A nanobody against a DUF4176 domain-containing protein

The surface this nanobody covered was a patch of beta strands and their adjoining loops, with helices at its margin, on a DUF4176 domain-containing protein from Bacillota. Leucine, valine and aromatic side chains lay there among many aspartates and glutamates. All structures and binding outcomes described here were computed, not measured.

The target sequence, possibly one domain of the protein: MIPLEMPSLLPLGSVVTLKEGSKRIMIIGRLQRDKQTGEWFDYAAVLWPEGLIRSDRVFLFNQEDIRLIHFIGLQDRYEFEFRSVLEEKWKELEQEDKQ

The starting nanobody, numbered sequentially rather than by an antibody scheme: QVQLQESGGGLVQPGGSLRLSCAASGFTIRKRRMYWVRQAPGEGREWVSVIGPSGTRTYYADSVKGRFTIARDNVKNTLYLLMDSLKSDDTAVYYCAASTGQPGMRGASYHWGQGTQVTVSS

The predicted pose of the binder on its target:
């Protein structure tokens, strides 16, 4: 059982609702960059259960934007190992922004 | 009607400072990502800085990092850009922008201001 207040990234397949919306969305990417603005986001997601019907319907958001977690995706040894890689990169990006 | 109006631009010497303001009317900036974007003559747009809805997340283009500071005042419904150590390369029209929804990988929409000219001359 993973605590809801954990400081780490949610796994792929997690389903959430954002503070600014009512629809459920499923996380399909982590540590994503908005190529237009250069801004980094914790997550990219698509509508649940529709999925990636249109490539221009991907939501970018951060941990603080989440209102409710409906489902936490698969967490196994492989996911934890990759999550660690992502979180190391995340720390590096935060240091660059503080410079 | 939705409007963003920039002010505070002008002529300044290299090494000088300016504070740009962007007053929003017809909507609240409270829950929106807010941006400063600049365009120099003959060049494309450069996304200079962004501040998230809570104000805790900020990002800066490498060209301005350490010299510019983005800030928001949700009570006054106003966005700011504090520009220090100005260089001639900072000469541009500076635009304020507000996101109109969650950012996506394609086709993000924004409300745009009219722009304010900043000129840094030696």
């Amino acid at each position: 059982m993973i605590p809801l207040e954990m400081p780490s990234l949610l796994p792929l397949g997690s389903v959430v609702t954002l503070k600014e919306g009512s629809k459920r969305i499923m996380i399909i990417g982590r540590l994503q960059r908005d190529k237009q603005t250069g801004e980094w986001f914790d997550y990219a997601a698509v509508l649940w259960p529709e999925g990636l019907i249109r490539s221009d319907r991907v939501f970018l958001f951060n941990q603080e934007d989440i209102r409710l977690i409906h489902f936490i995706g698969l967490q196994d040894r492989y996911e934890f190992e990759f999550r660690s890689v992502l979180e190391e990169k995340w720390k590096e990006l935060e240091q660059e922004d503080k410079q | 009607q939705v409007q963003l109006q920039e002010s505070g631009g002008g002529l300044v010497q290299p090494g000088g400072s300016l504070r740009l303001s962007c007053a929003a009317s017809g909507f609240t900036i409270r829950k929106r990502r807010m941006y400063w974007v600049r365009q120099a003559p003959g060049e494309g747009r450069e996304w200079v800085s962004v501040i998230g809805p809570s104000g805790t997340r900020t990002y800066y283009a490498d060209s301005v990092k350490g010299r510019f500071t983005i800030a928001r005042d949700n009570v006054k419904n106003t966005l700011y850009l504090l520009m220090d150590s100005l260089k001639s390369d900072d000469t541009a029209v500076y635009y304020c922008a507000a996101s109109t929804g969650q950012p996506g990988m394609r086709g993000a929409s924004y409300h745009w201001g009219q722009g304010t000219q900043v000129t840094v001359s030696s």

At the outset, CDR1 residues Lys31 and Arg33 formed salt bridges with target Glu20 and Glu39, respectively. In CDR2, Arg57 paired with target Asp42, while CDR3 lay along the target from Asp56 to Leu60. Each design was made from the best one so far, the incumbent.

Applied to the starting binder, P103F+Y110S was predicted to be detrimental to binding. In CDR3, Pro103 had rested on target Phe41 and made a backbone hydrogen bond with Leu60, while Tyr110 only grazed target Gln36 and Thr37. The variant could not be placed reliably, so neither swap could be singled out.

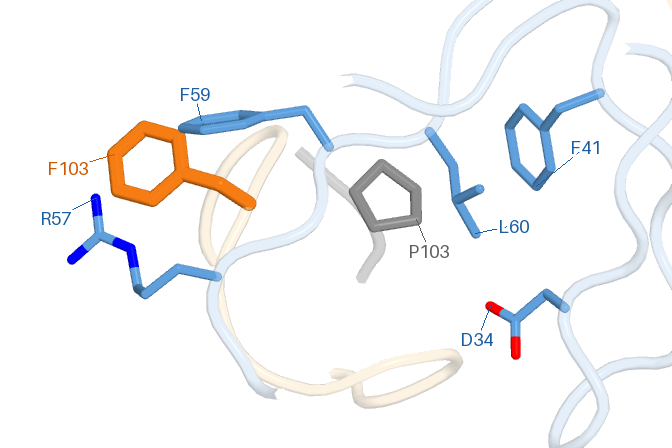
P103F laid onto the earlier pose near target Phe41, Phe59 and Leu60, with the old side chain gray, the new one orange and target residues blue. These views use one predicted model apiece and draw its polar contacts as dashes; the text goes by what most predictions agree on, which may be fewer bonds.

With P103I alone, the binder was expected to hold the target much as before. Isoleucine traded the proline's packing and backbone bond for glancing contacts around target Phe41 and Leu60. Proline therefore seemed replaceable, but the starting design remained the incumbent.

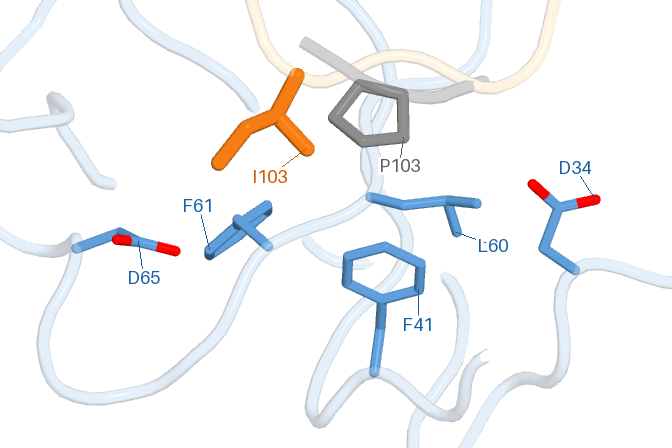
P103I with target Phe41, Leu60 and Phe61.

Under R57H+P103F, the modelled interaction was disfavoured. Binder Arg57 had bridged to target Asp42 and hydrogen-bonded to Asn62, a role that a shorter, mostly neutral histidine would probably fill poorly. No dependable complex emerged, however, and the phenylalanine may have contributed too.

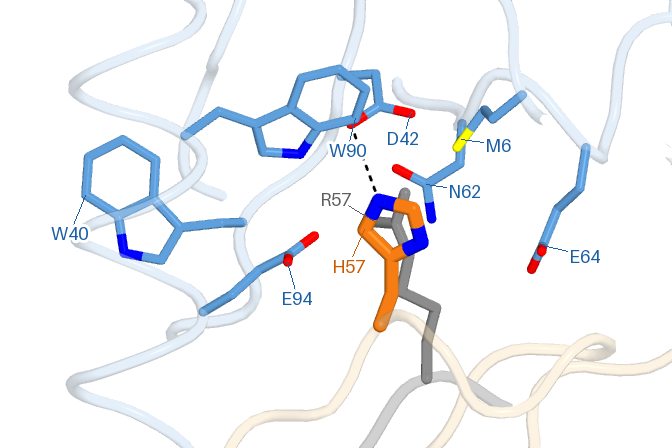
R57H with target Asp42, Asn62 and Glu64.

The prediction for G104V+R106V, both in CDR3, was an improvement. Gly104 had hardly engaged the target, and Arg106 had leaned on target Asp56. Now Val104 made a backbone-to-backbone hydrogen bond with target Leu60, and Val106 did likewise with target Val58 while packing against Val58 and Leu60. Binder Pro103 left target Phe41 and Leu60 for Leu18 and Phe59, and binder Gln102 moved from target Leu18 to Glu20. Valine favours an extended backbone, so the pair plausibly helped the loop lie along this hydrophobic strand. Both swaps were carried forward.

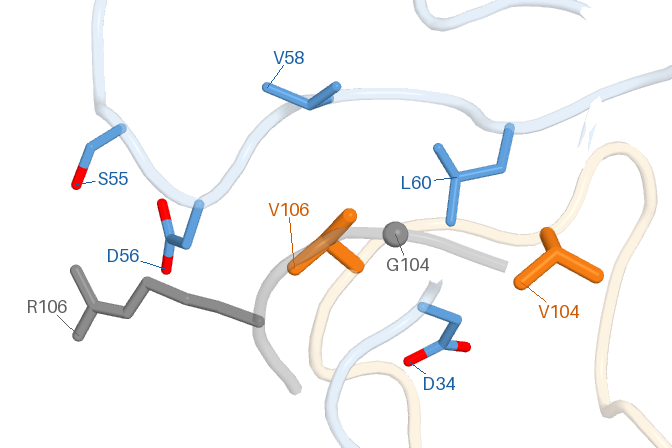
G104V+R106V with target Asp56, Val58 and Leu60.

V50K reduced computed target engagement relative to the new incumbent. In CDR2, Val50 had packed against target Glu39; lysine kept that contact and added a hydrogen bond to the backbone of target Thr37, but formed no salt bridge. Target Gln36 meanwhile exchanged framework Trp47 for binder Ala108 and Tyr110. Accommodating a long, charged side chain may have cost more than the new contacts returned.

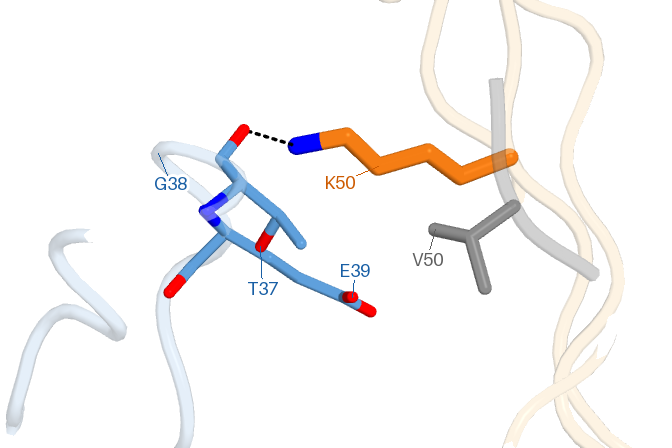
V50K with target Thr37, Gly38 and Glu39.

Applied to the valine-bearing loop, P103I was predicted to be neutral. Isoleucine kept the proline's packing against target Leu18 and Phe59 and also reached Glu20, while binder Lys31 lost its packing on that glutamate. It looked like an even exchange, and proline stayed.

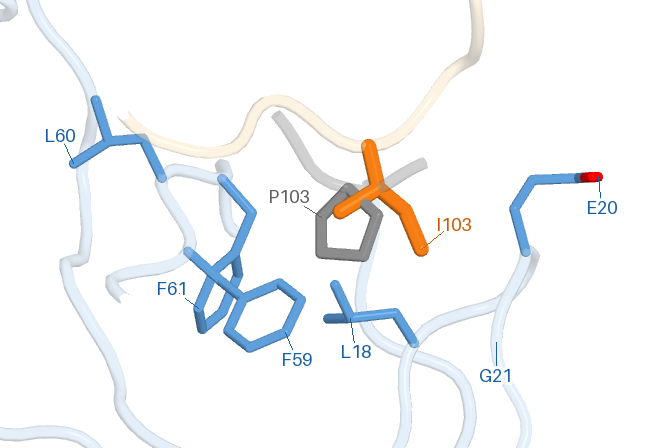
P103I with target Leu18, Glu20 and Phe59.

With Y35M, the binder was expected to bind far less avidly. Tyr35 in CDR1 had sat against target Thr37, and the methionine variant found no convincing binding position. A flexible thioether probably could not stand in for a rigid ring and its hydroxyl beside this polar stretch.

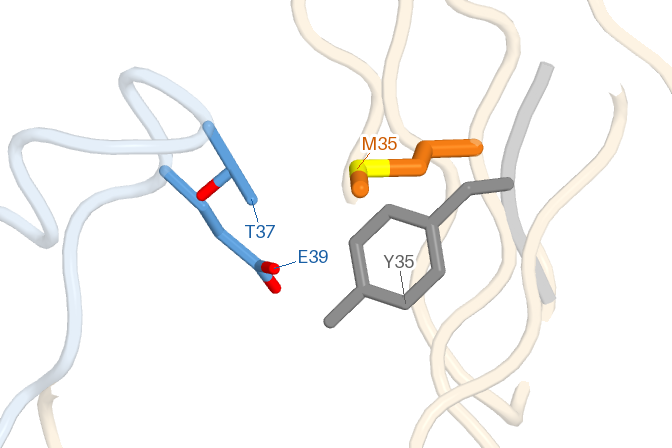
Y35M with target Thr37 and Glu39.

Under V50W+Y110S, the modelled interaction was strongly disfavoured. Binder Val50 had fitted against target Glu39, whereas Tyr110 merely brushed target Asp34, Gln36 and Thr37. Crowding by tryptophan would be consistent with the lysine result, but the variant's placement was uncertain and losing the tyrosine may also have mattered.

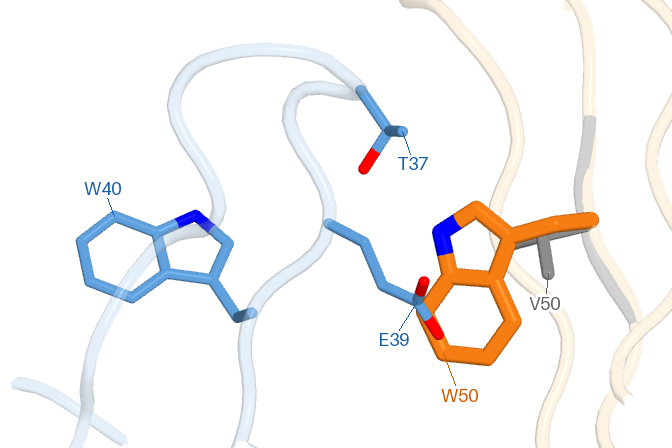
V50W laid onto the earlier pose, with target Thr37, Glu39 and Trp40.

The computed verdict on T56S+A108V was a setback. In CDR2, Ser56 turned the threonine's faint contact with target Glu64 into a hydrogen bond. In CDR3, Val108 lost the alanine's light touch on target Gln36, Val106 lost its backbone bond and packing with target Val58, and Gln102 left target Glu20. The loosened strand pairing probably outweighed the new bond.

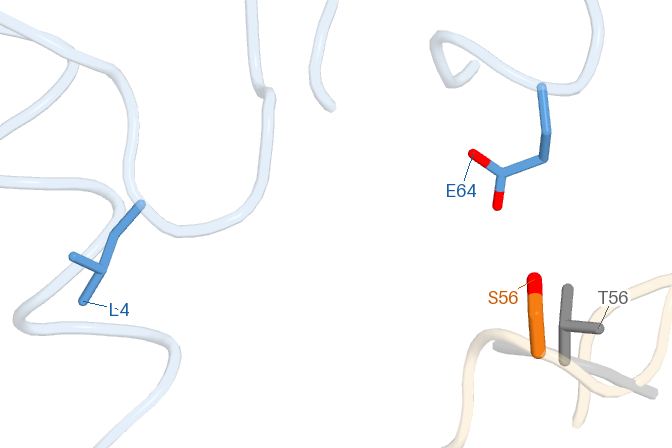
T56S with target Leu4 and Glu64.

R33K+Y59P sharply reduced predicted engagement. Binder Arg33 had paired with target Glu39 and lain against Phe41, while Tyr59 in CDR2 covered target Glu39 and Trp40. Lysine keeps the charge but lacks the flat guanidinium, and proline removes an aromatic ring and can distort a strand. Without a trustworthy structure or separate swaps, either remained a possible cause.

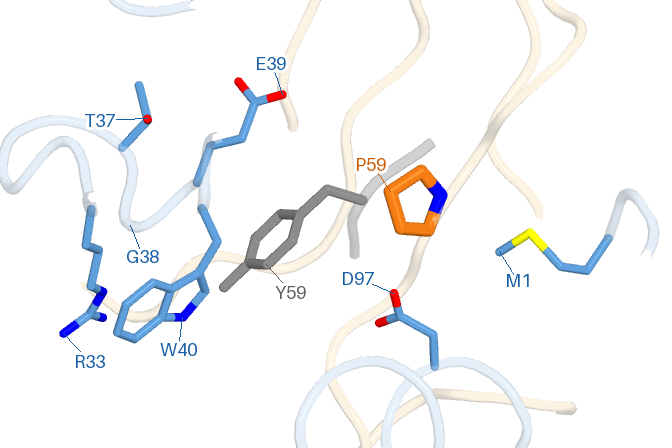
Y59P with target Glu39, Trp40 and Asp97.

Applied to the incumbent, P103N+Y110H was predicted to harm binding. Binder Asn103 kept the contact with target Leu18 but lost Phe59, and His110 skimmed only target Gln36. Although binder Val104 gained packing on target Leu60, Lys31 lost its salt bridge to target Glu20 and framework Lys65 its hydrogen bond to the backbone of target Glu96. A polar amide may suit the greasy site at 103 poorly, though it was never tested alone.

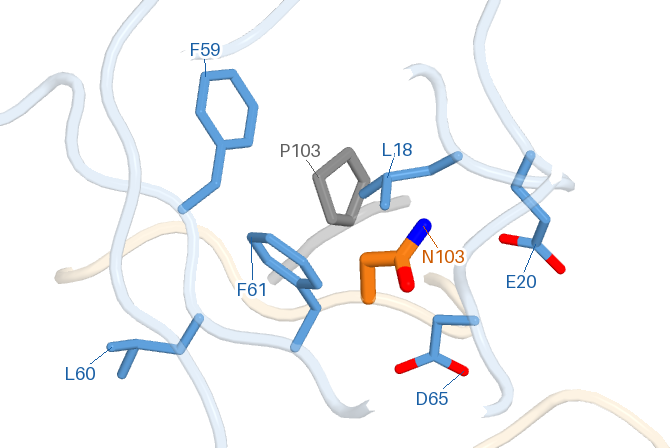
P103N with target Leu18, Glu20 and Phe59.

With R33H, the binder was expected to bind more avidly. The arginine's salt bridge to target Glu39 became a hydrogen bond, and the histidine packed against Glu39 as well as Phe41. Binder Lys65 lost its backbone contact with target Glu96. A compact polar ring apparently fitted here well enough to make up for the charge, and this design became the incumbent.

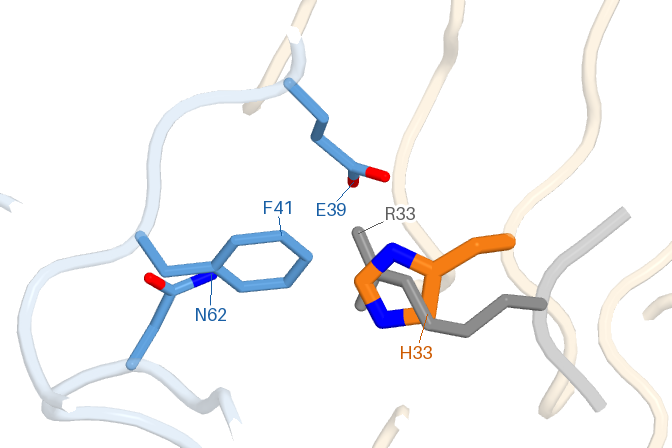
R33H with target Glu39, Phe41 and Asn62.

Under R30S+T58I, the modelled interaction was favoured. Position 30 in CDR1 made no lasting target contact with either side chain, and position 58 in CDR2 only grazed target Asp97 before and after. Binder Val104 gained packing against target Leu60, but the local contacts did not explain the result. Both swaps were kept.

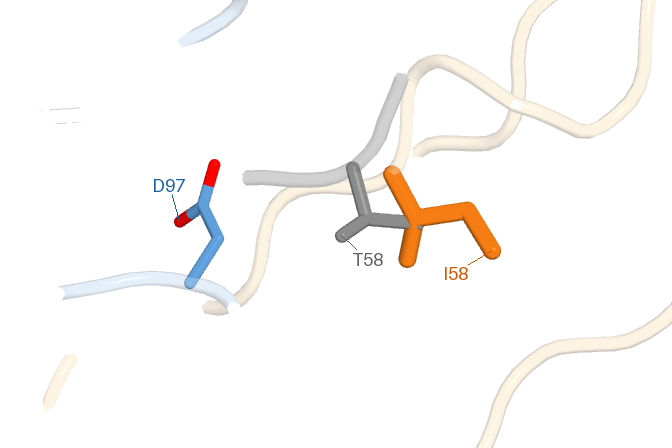
T58I with target Asp97.

T28S+T56S amounted to a neutral change in predicted binding. Position 28 in CDR1 stayed off the interface, and Ser56 brushed target Glu64 as threonine had. Binder Tyr59 gained a hydrogen bond to the backbone of target Trp40, but the missing methyl groups seemed to matter little, and the incumbent stood.

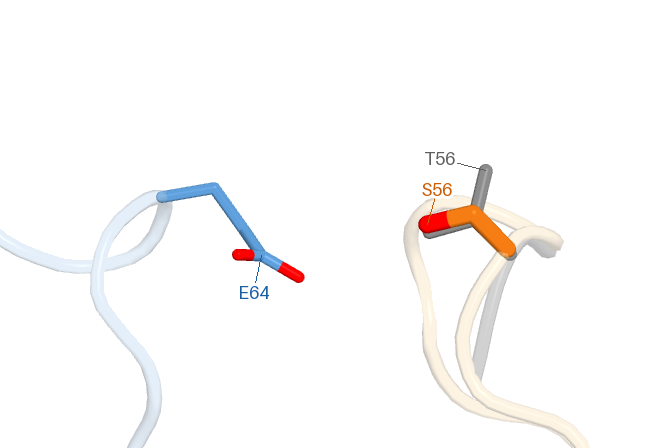
T56S with target Glu64.

G52N+T56S left computed engagement comparable to the incumbent's. In CDR2, Asn52 lightly touched target Glu39, Asn62 and Glu64, where glycine had made no steady contact. Binder Ser56 and Ser54 gained hydrogen bonds to target Glu64, but binder Arg57 lost the salt bridge it had by then formed with that residue, and Tyr35 lost packing on target Glu39. Gains and losses seemed to cancel, and neither swap was retained.

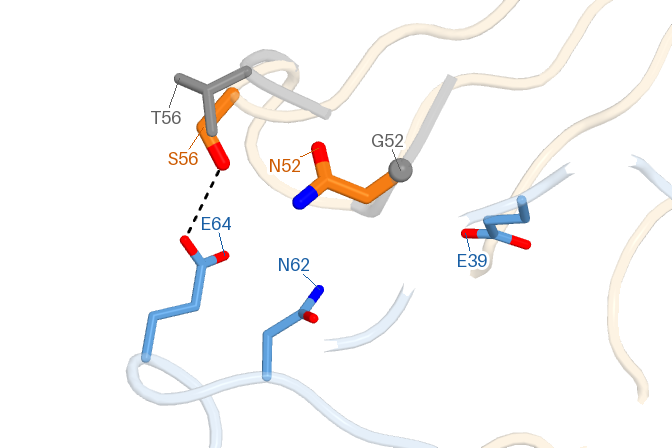
G52N+T56S with target Glu39, Asn62 and Glu64.

Applied to the same incumbent, R57K+V104G was predicted to be severely detrimental. Binder Arg57 had engaged target Asp42, Glu64 and Asn62 together, which lysine's single amine would struggle to match. Val104 had packed against target Phe41 and Leu60 and bonded to the Leu60 backbone; glycine removes that side chain and frees the main chain. The variant had no well-defined placement, and the two effects could not be separated.

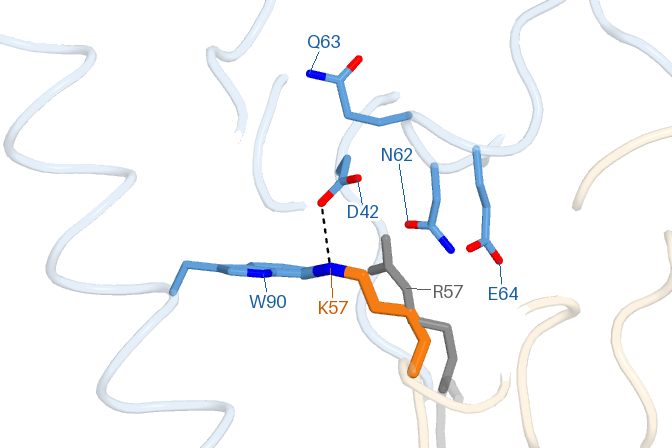
R57K with target Asp42, Asn62 and Glu64.

With S54E+R57N, the binder was expected to bind far less avidly. Binder Asn57 kept a hydrogen bond to target Asn62 but lost the packing there and the salt bridges to Asp42 and Glu64. Glu54 lost the serine's slight contact with target Glu64, and binder Tyr35 no longer packed against target Glu39. Removing a positive charge while adding a negative one probably suited this acidic patch badly.

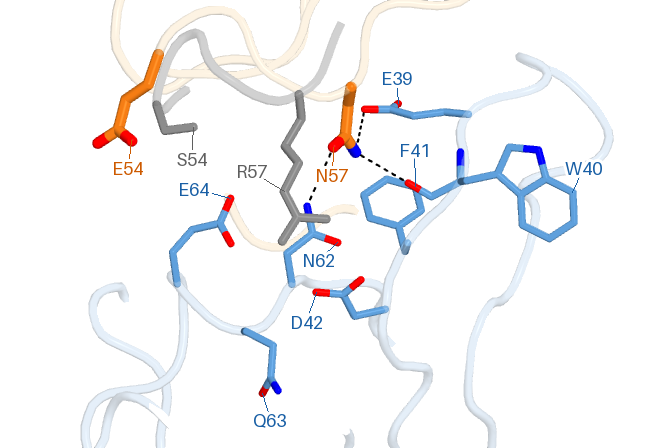
S54E+R57N with target Asp42, Asn62 and Glu64.

The best design overall was thus R30S+R33H+T58I+G104V+R106V. Its predicted binding was far better than that of the starting nanobody, although the modelled interface was only moderately certain.

Its sequence: QVQLQESGGGLVQPGGSLRLSCAASGFTISKRHMYWVRQAPGEGREWVSVIGPSGTRIYYADSVKGRFTIARDNVKNTLYLLMDSLKSDDTAVYYCAASTGQPVMVGASYHWGQGTQVTVSS

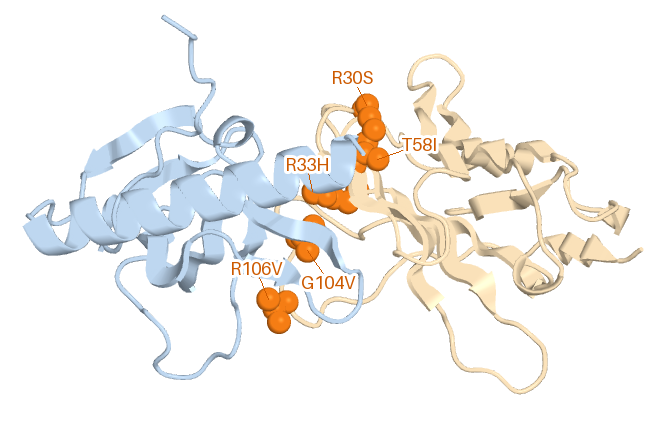
The whole final complex, with the target pale blue, the binder pale orange and side chains that differ from the start as orange spheres.

Against this target, the predictions favoured a CDR3 that paired its backbone with target Val58 and Leu60, using the valines introduced together at binder positions 104 and 106. Beside them, proline or isoleucine at 103 covered target Leu18 and Phe59. Around target Thr37, Glu39, Trp40 and Phe41, the preferred binder residues were histidine at 33, tyrosines at 35 and 59 and a compact valine at 50, with framework Trp47 alongside. Positive charge appeared useful where it met a carboxylate well, notably binder Arg57 at target Asp42 and Glu64, although that arginine was only ever replaced alongside another swap. Binder Lys31, never varied, paired with target Glu20.

The predictions argued against methionine at binder position 35 and long or bulky side chains at 50. More tentatively, since the evidence came from paired swaps, they disfavoured replacing binder Arg57 or Tyr110, an acid at 54, proline at 59, phenylalanine or asparagine at 103 and valine at 108. An added hydrogen bond was no guarantee of better predicted binding when existing contacts were lost along the way.